# Side-chain swaps in a minibinder for an RCK domain protein

The target is an RCK N-terminal domain-containing protein from Phycisphaerales.

Target sequence: MQDSESTDGTLDGSMPPLARGLVIVAGYGPVGRVVCDMLEAARFEVTVIDINQRTTEKQHPHKRQFVLGDVRDPTVLIEAGIRKATALILGIPNEDQAVIACRVARELSPNIYIAARTNFVSKGLLATQAGADHVVIEEVITAQAMKEAVMKHLVDINEAD

Starting binder sequence: DSPYEKYLKKIKKQMEPFLKETFKKLREAKKKLKEAEENEEESEEEVKVAKRKIESAKDNIRMVWPVLGGDEDELEKLFKIQ

Co-folded model of the target and the binder:
């Protein structure tokens, strides 16, 4: 279970800065890639869960680790390190699967920070009930972004009058 | 009612249970924080977790509050009561 790894000299004074903890990112599409880039820039250690074998095989030059599997599967979450992870970010596009993953992840790690994306408010409610701490609801965010962009443009035009 | 007005009514109807649930989570997190701060045997980690849950609940509420037509100053007052 525990790796009894001995130091091989790569841990001397040339080690990179200390990691701020492990974050698991599920789904390696456009959302997941952006989140991973941001987390690594913020010096988090990142493990990616993706069901697509081609995705996990093609990413080996990166610092981030990859686990092939379904994030709804507790053995996949354990393999990704959920018991020691600071956070789980569910970037998968299927909101029904995200709700299930929230429930499984919360049962495995009662205190982990869980962020989920959902398309609709109804599944955002279910994800929150299942244990998500933060939910990004796409229809709400899109409505807010459209409102802000339109109001900014209209106000600027009217005030120049 | 126009099609836009019917859509707005549907979205508001769905957002109210979400809002209710997130206020419930906020109250639960505040209760746990108070209990953790009053109990010297509780770990610093339990306080940190409770504080994080409070801020997450507030952010969920802030996400939907403006779509429901809520006033931001009124929301901040509600956070102090809840």
């Amino acid at each position: 279970m525990q790796d009894s790894e001995s130091t091989d000299g790569t841990l001397d004074g040339s080690m990179p800065p200390l990691a701020r903890g492990l974050v698991i990112v599920a789904g390696y599409g456009p959302v997941g890639r952006v989140v991973c880039d941001m987390l690594e820039a913020a010096r988090f250690e990142v493990t990616v869960i993706d069901i697509n074998q081609r995705t996990t095989e093609k990413q080996h030059p990166h610092k981030r680790q990859f686990v092939l599997g379904d994030v709804r599967d507790p053995t996949v979450l354990i393999e990704a390190g959920i018991r020691k992870a600071t956070a789980l970010i569910l970037g998968i596009p299927n909101e029904d699967q995200a709700v299930i993953a929230c429930r499984v992840a919360r049962e495995l790690s009662p205190n982990i920070y869980i962020a989920a994306r959902t398309n609709f408010v109804s599944k955002g409610l279910l994800a929150t009930q299942a244990g998500a701490d933060h939910v990004v609801i796409e229809e709400v965010i899109t409505a807010q972004a459209m409102k802000e962009a339109v109001m900014k443009h209209l106000v600027d035009i009217n005030e120049a009058d | 009612d126009s099609p836009y007005e019917k859509y707005l009514k549907k979205i508001k109807k769905q957002m109210e249970p979400f809002l209710k649930e997130t206020f419930k989570k906020l109250r639960e997190a505040k209760k746990k924080l108070k209990e953790a701060e009053e109990n010297e045997e509780e770990s610093e980690e339990e306080v940190k977790v409770a504080k994080r849950k409070i801020e997450s609940a507030k952010d969920n509420i802030r996400m939907v509050w403006p779509v429901l037509g809520g006033d931001e100053d009124e929301l901040e007052k509600l956070f102090k009561i809840q």

All structures and binding changes here were predicted by a computational model, and none was measured.

Step 1. The S56V variant showed reduced predicted binding to the target. Ser56, in the binder's second helix, had rested against the target's Asp133, and with valine there the model found no convincing way to dock the binder. A branched, nonpolar side chain may have been too bulky for this spot. The starting design remained the running best.

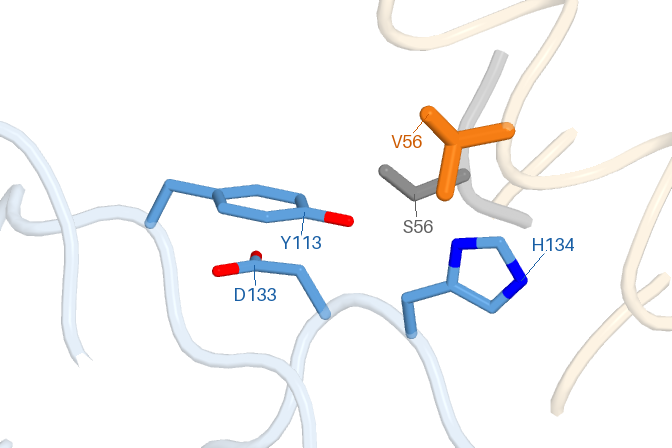
The binder's S56V swap near target Tyr113, Asp133 and His134, with the old side chain in gray, the new one in orange and target residues in blue. Only one of the repeated predictions is pictured each time, with dashes for its possible hydrogen bonds; only those that persist from model to model count as bonds in the text.

Step 2. With Q14H and E21Q, both in the first helix, predicted binding stayed about where it was. Gln14 had only grazed the target's Val121, whereas histidine lay against Val121 and Ser122. Gln21 kept the glutamate's contacts with target Leu125 and Gln129 and added Thr128. Elsewhere, the binder's Ser56 gained a hydrogen bond to Tyr113, while its Asn60 lost one to the Asp133 backbone. Gains and losses may have canceled, and neither swap was kept.

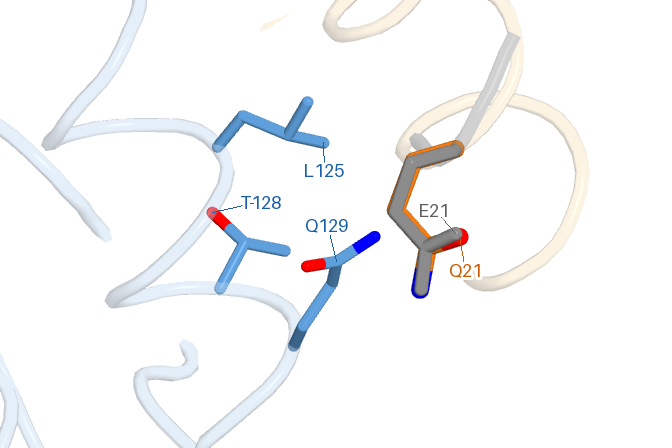
The binder's E21Q swap beside target Leu125, Thr128 and Gln129.

Step 3. Computationally, the binder carrying P66L bound comparably to the running best. Pro66, in the second helix, had hardly reached the target's Gln144, while Leu66 made a backbone hydrogen bond with target Lys147. The binder's Ser56 picked up hydrogen bonds to Tyr113 and His134, but it slipped off Asp133, and Asn60 again lost its bond to that residue's backbone. The rearrangement brought no net gain, so proline stayed.

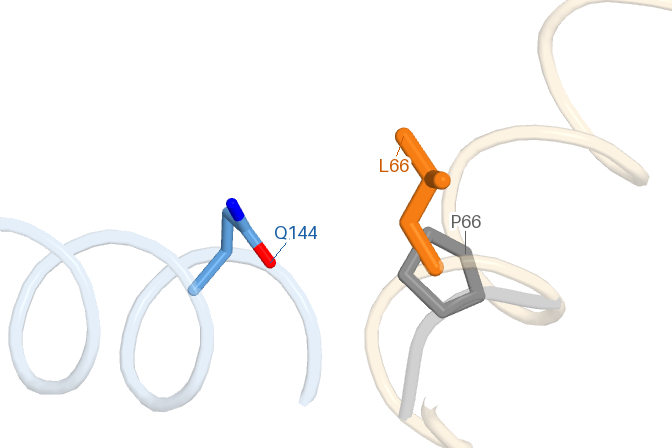
The binder's P66L swap near target Gln144.

Step 4. For M15R, S56M and D59N together, the predicted effect on binding was strongly unfavorable. The binder's Met15 had leaned on target Val121, Ser56 on Asp133, and Asp59 only lightly on His134. Afterward, no reliable bound arrangement emerged. A charge beside the nonpolar valine could have hurt, as could extra bulk at position 56, echoing step 1, but the effects could not be separated. All three were dropped.

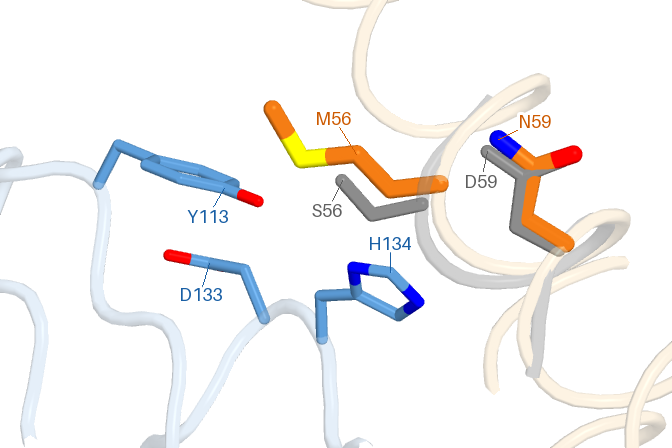
The binder's S56M and D59N swaps near target Tyr113, Asp133 and His134.

Step 5. The M63Q variant was expected to bind the target more tightly than the running best. Met63, in the second helix, had nestled against target Ile137, Val140 and Ile141, with a backbone hydrogen bond to Gln144. Glutamine stayed against both isoleucines and hydrogen-bonded to the backbone of Val135 and Ile137, while the binder's Asn60 gained a bond to His134. The patch looked greasy, but its strand offered backbone partners that an amide could satisfy and methionine could not, which probably explained the gain. This became the running best.

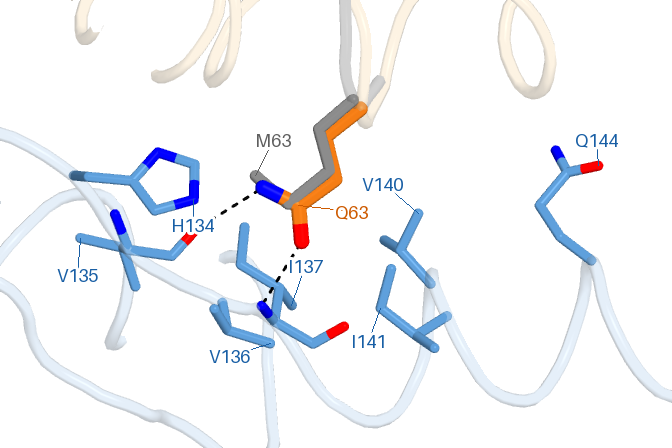
The binder's M63Q swap among target His134, Val135, Ile137, Val140, Ile141 and Gln144.

Step 6. The K53R variant's predicted affinity for the target increased. Lys53, in the second helix, had formed a salt bridge with target Asp133 while sitting near the like charge of Arg106. Arginine preserved both relationships and added a hydrogen bond to the backbone of target Pro110. Its broad guanidinium group can serve several partners at once, the likely advantage here. Arg53 joined Gln63 in the running best.

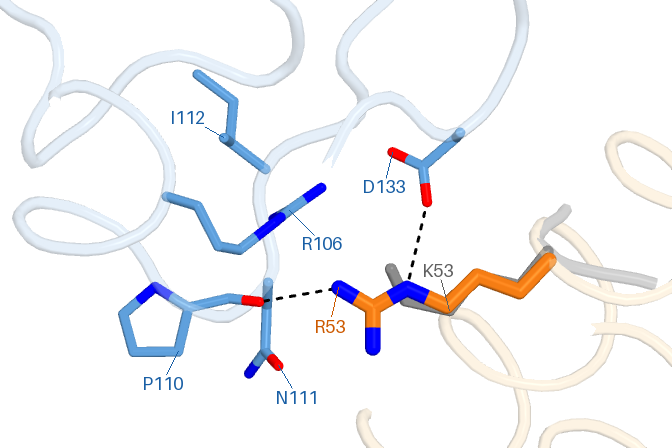
The binder's K53R swap near target Arg106, Pro110 and Asp133.

Step 7. The R52Q variant showed essentially unchanged binding in the model. In the running best, Arg52 of the second helix lay against target Tyr113 and hydrogen-bonded to the Asn111 backbone. Glutamine kept only the tyrosine contact, suggesting that the bond and the positive charge contributed little. The swap was not adopted.

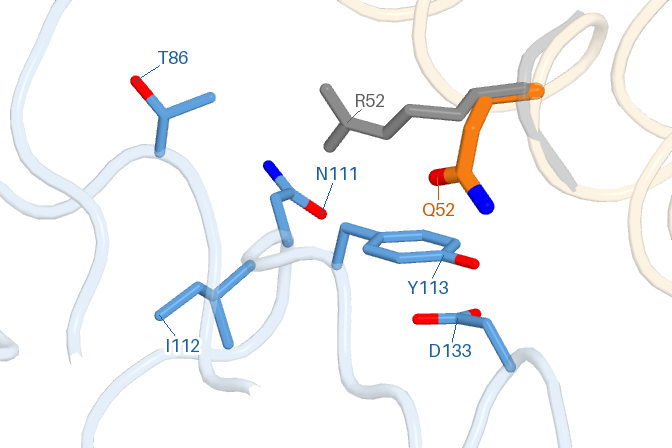
The binder's R52Q swap near target Asn111, Tyr113 and Asp133.

Step 8. With Q63R, predicted binding went down. Gln63 had been bonded to the target backbone at Val135 and Ile137 and tucked against Ile137, Val140 and Ile141. Arginine lost those bonds and merely brushed His134, Val140, Ile141 and Gln144. The binder's Asn60 also traded its hydrogen bond to His134 for simple contact. A long, charged side chain apparently could not settle where the neutral amide had, so Gln63 stayed.

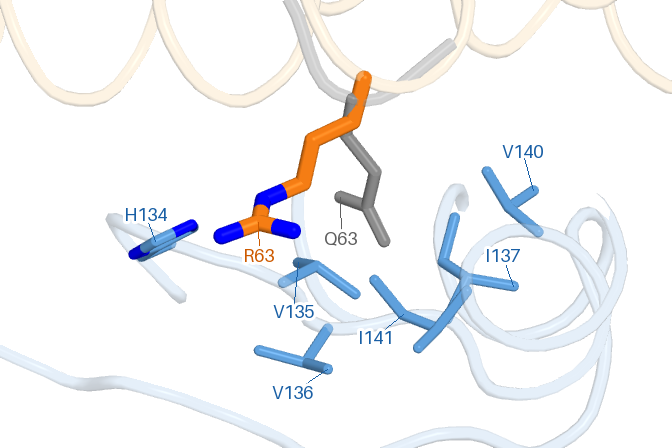
The binder's Q63R swap near target His134, Val135, Ile137, Val140 and Ile141.

Step 9. Computationally, the binder carrying I11F, M15S and S56A bound more favorably than the running best. In the first helix, Ile11 had made no lasting contact, but phenylalanine reached target Val121, Glu139 and Val140. Ser15 largely gave up the methionine's hold on Val121, Ala56 still sat against Asp133, and the binder's Pro17 came to rest on Leu125. The aromatic ring may have taken over nonpolar surface as its neighbor shrank, although no swap was tested alone. All three were carried forward.

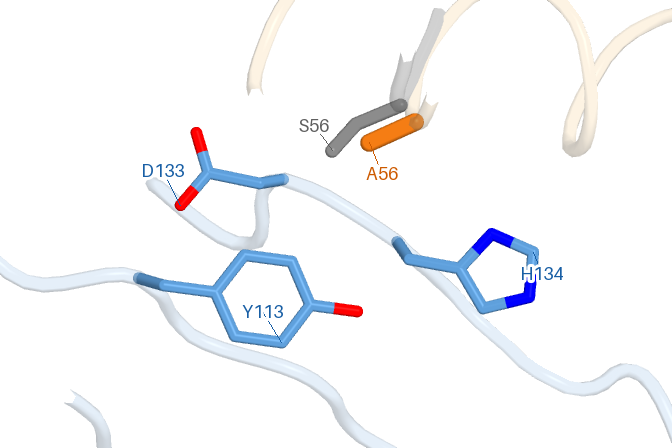
The binder's S56A swap near target Tyr113, Asp133 and His134.

Step 10. For F11I, S43A and Q63T, the computed effect on binding was very unfavorable. The model could no longer place the binder with confidence. Ser43, in a binder loop, had had no stable contact to lose. More plausible causes were removing the ring that covered target Val121 and Val140, and shortening the side chain that reached the Val135 and Ile137 backbone. The running best stood.

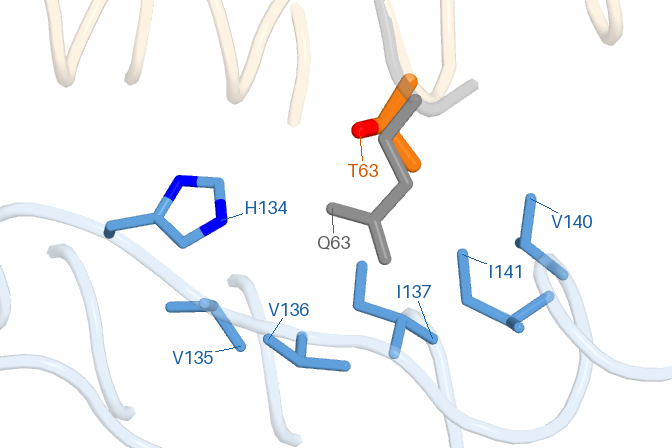
The binder's Q63T swap near target Val135, Ile137, Val140 and Ile141.

Step 11. The variant with R53L and Q63T was expected to bind far less tightly than the running best. Leu53 still touched target Asp133 but could form neither the salt bridge nor the bond to Pro110. Thr63 lost the glutamine's backbone bonds and only skimmed Val140, Ile141 and Gln144. The binder's Val49, Ala56 and Asn60 lost contacts too, as though the second helix had loosened once both polar anchors were gone. Neither swap was kept.

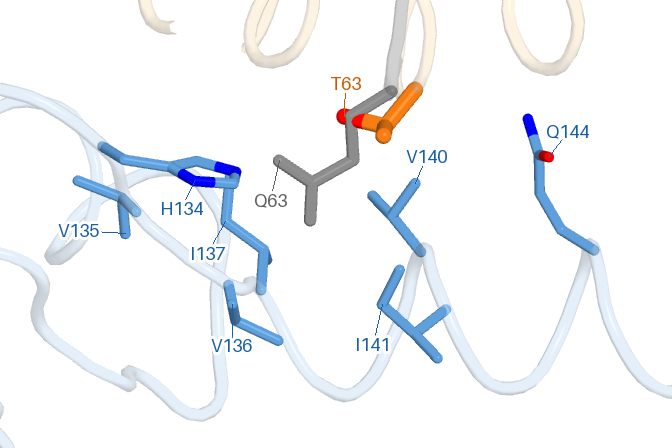
The binder's Q63T swap near target Val135, Ile137, Val140, Ile141 and Gln144.

Step 12. The K6R variant's modelled affinity for the target was maintained. Neither lysine nor arginine at this early position in the first helix made steady contact with the target, and the charge was the same. Lys6 was retained.

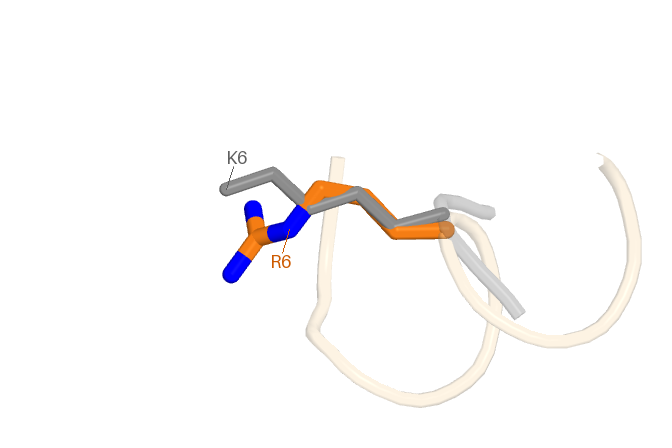
The binder's K6R swap, with no target residue close enough to be drawn.

Step 13. The variant with S15W, V49H and N60L showed sharply reduced predicted binding. Where Ser15 had just grazed target Val121, tryptophan covered Val121, Glu139 and Val140, and the binder's Phe11 lost the last two. His49 gave up the valine's contact with Asn111. Leu60 could not reproduce the asparagine's hydrogen bonds to His134 and the Asp133 and Val135 backbone, and lay instead against Gly124, Leu125 and Ile137. The whole binder shifted, and new bonds from its Glu45 and Arg52 to Asn111 did not compensate. Crowding and lost polar anchoring were both plausible causes, and the set was discarded.

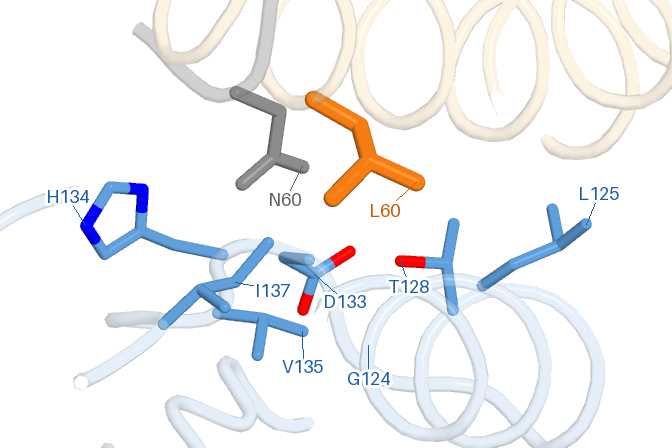
The binder's N60L swap near target Gly124, Leu125, Asp133, His134, Val135 and Ile137.

Step 14. With D1S, computed binding held roughly steady. The binder's first residue sat in a loop and had no persistent target contact as either aspartate or serine, so its charge seemed to matter little. The running best was unchanged.

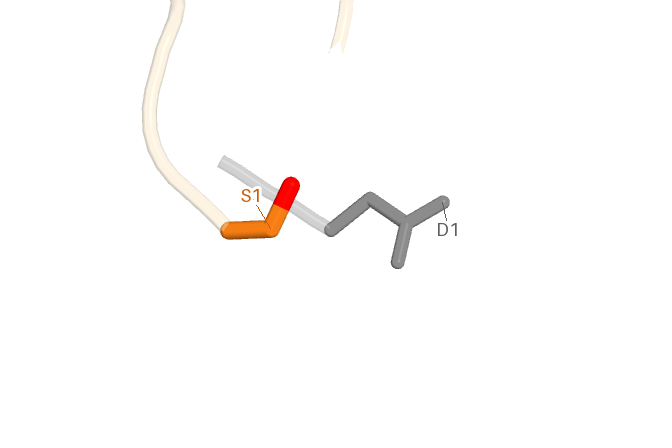
The binder's D1S swap, with no target residue near enough to appear.

Step 15. Computationally, the binder carrying P17A and T22N bound more favorably than the running best. Both sites were in the first helix. Ala17 touched target Leu125 less than proline had, and Asn22 just reached Thr128, where threonine had made no regular contact. These faint contacts did not explain the gain. Replacing proline might have steadied the helix, but the swaps were only tested together. Both were kept.

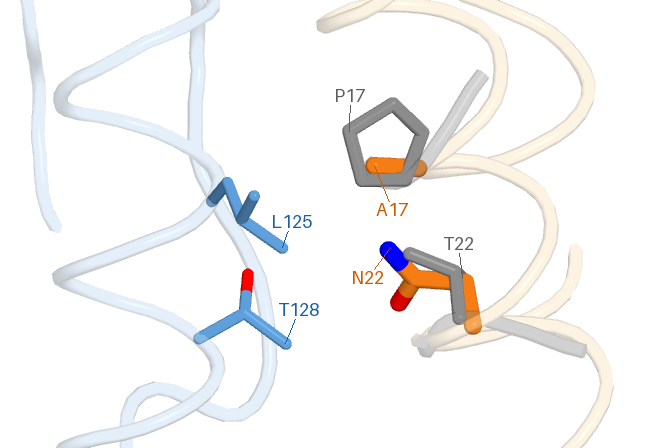
The binder's P17A and T22N swaps near target Leu125 and Thr128.

The best design overall came from step 15 and carried I11F, M15S, P17A, T22N, K53R, S56A and M63Q. It was predicted to bind far better than the starting design, with a confidently modelled interface.

Final binder sequence: DSPYEKYLKKFKKQSEAFLKENFKKLREAKKKLKEAEENEEESEEEVKVAKRRIEAAKDNIRQVWPVLGGDEDELEKLFKIQ

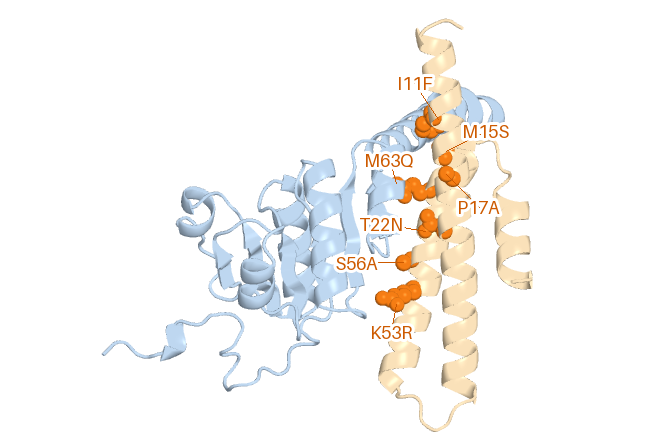
The whole final complex, with the target in pale blue, the binder in pale orange and the side chains that differ from the start as orange spheres.

For this target, the predictions favor a binder with one mostly nonpolar contact patch and one anchored by polar groups. On the first helix, large hydrophobic side chains suit positions 11 and 18: Phe11 covered the target's Val121 and Val140, and Phe18 its Val121, Gly124, Leu125 and Ile137. Around them, the binder's Tyr7 hydrogen-bonded to Glu139, and its Glu21 and Lys25 rested on Thr128. A small residue at 15 and alanine at 17 fit too, though both arrived alongside other swaps.

On the second helix, the predictions favor arginine at 53, for the target's Asp133 and Pro110 backbone, and neutral amides at 60 and 63, for the strand around His134, Val135 and Ile137. The evidence is clearest for Arg53 and Gln63, each tested alone. Position 56 appears to need something as small as alanine or serine. The model argues against valine at 56 and arginine at 63 and, less directly, against methionine at 56, threonine at 63, leucine at 53 or 60, and arginine or tryptophan at 15.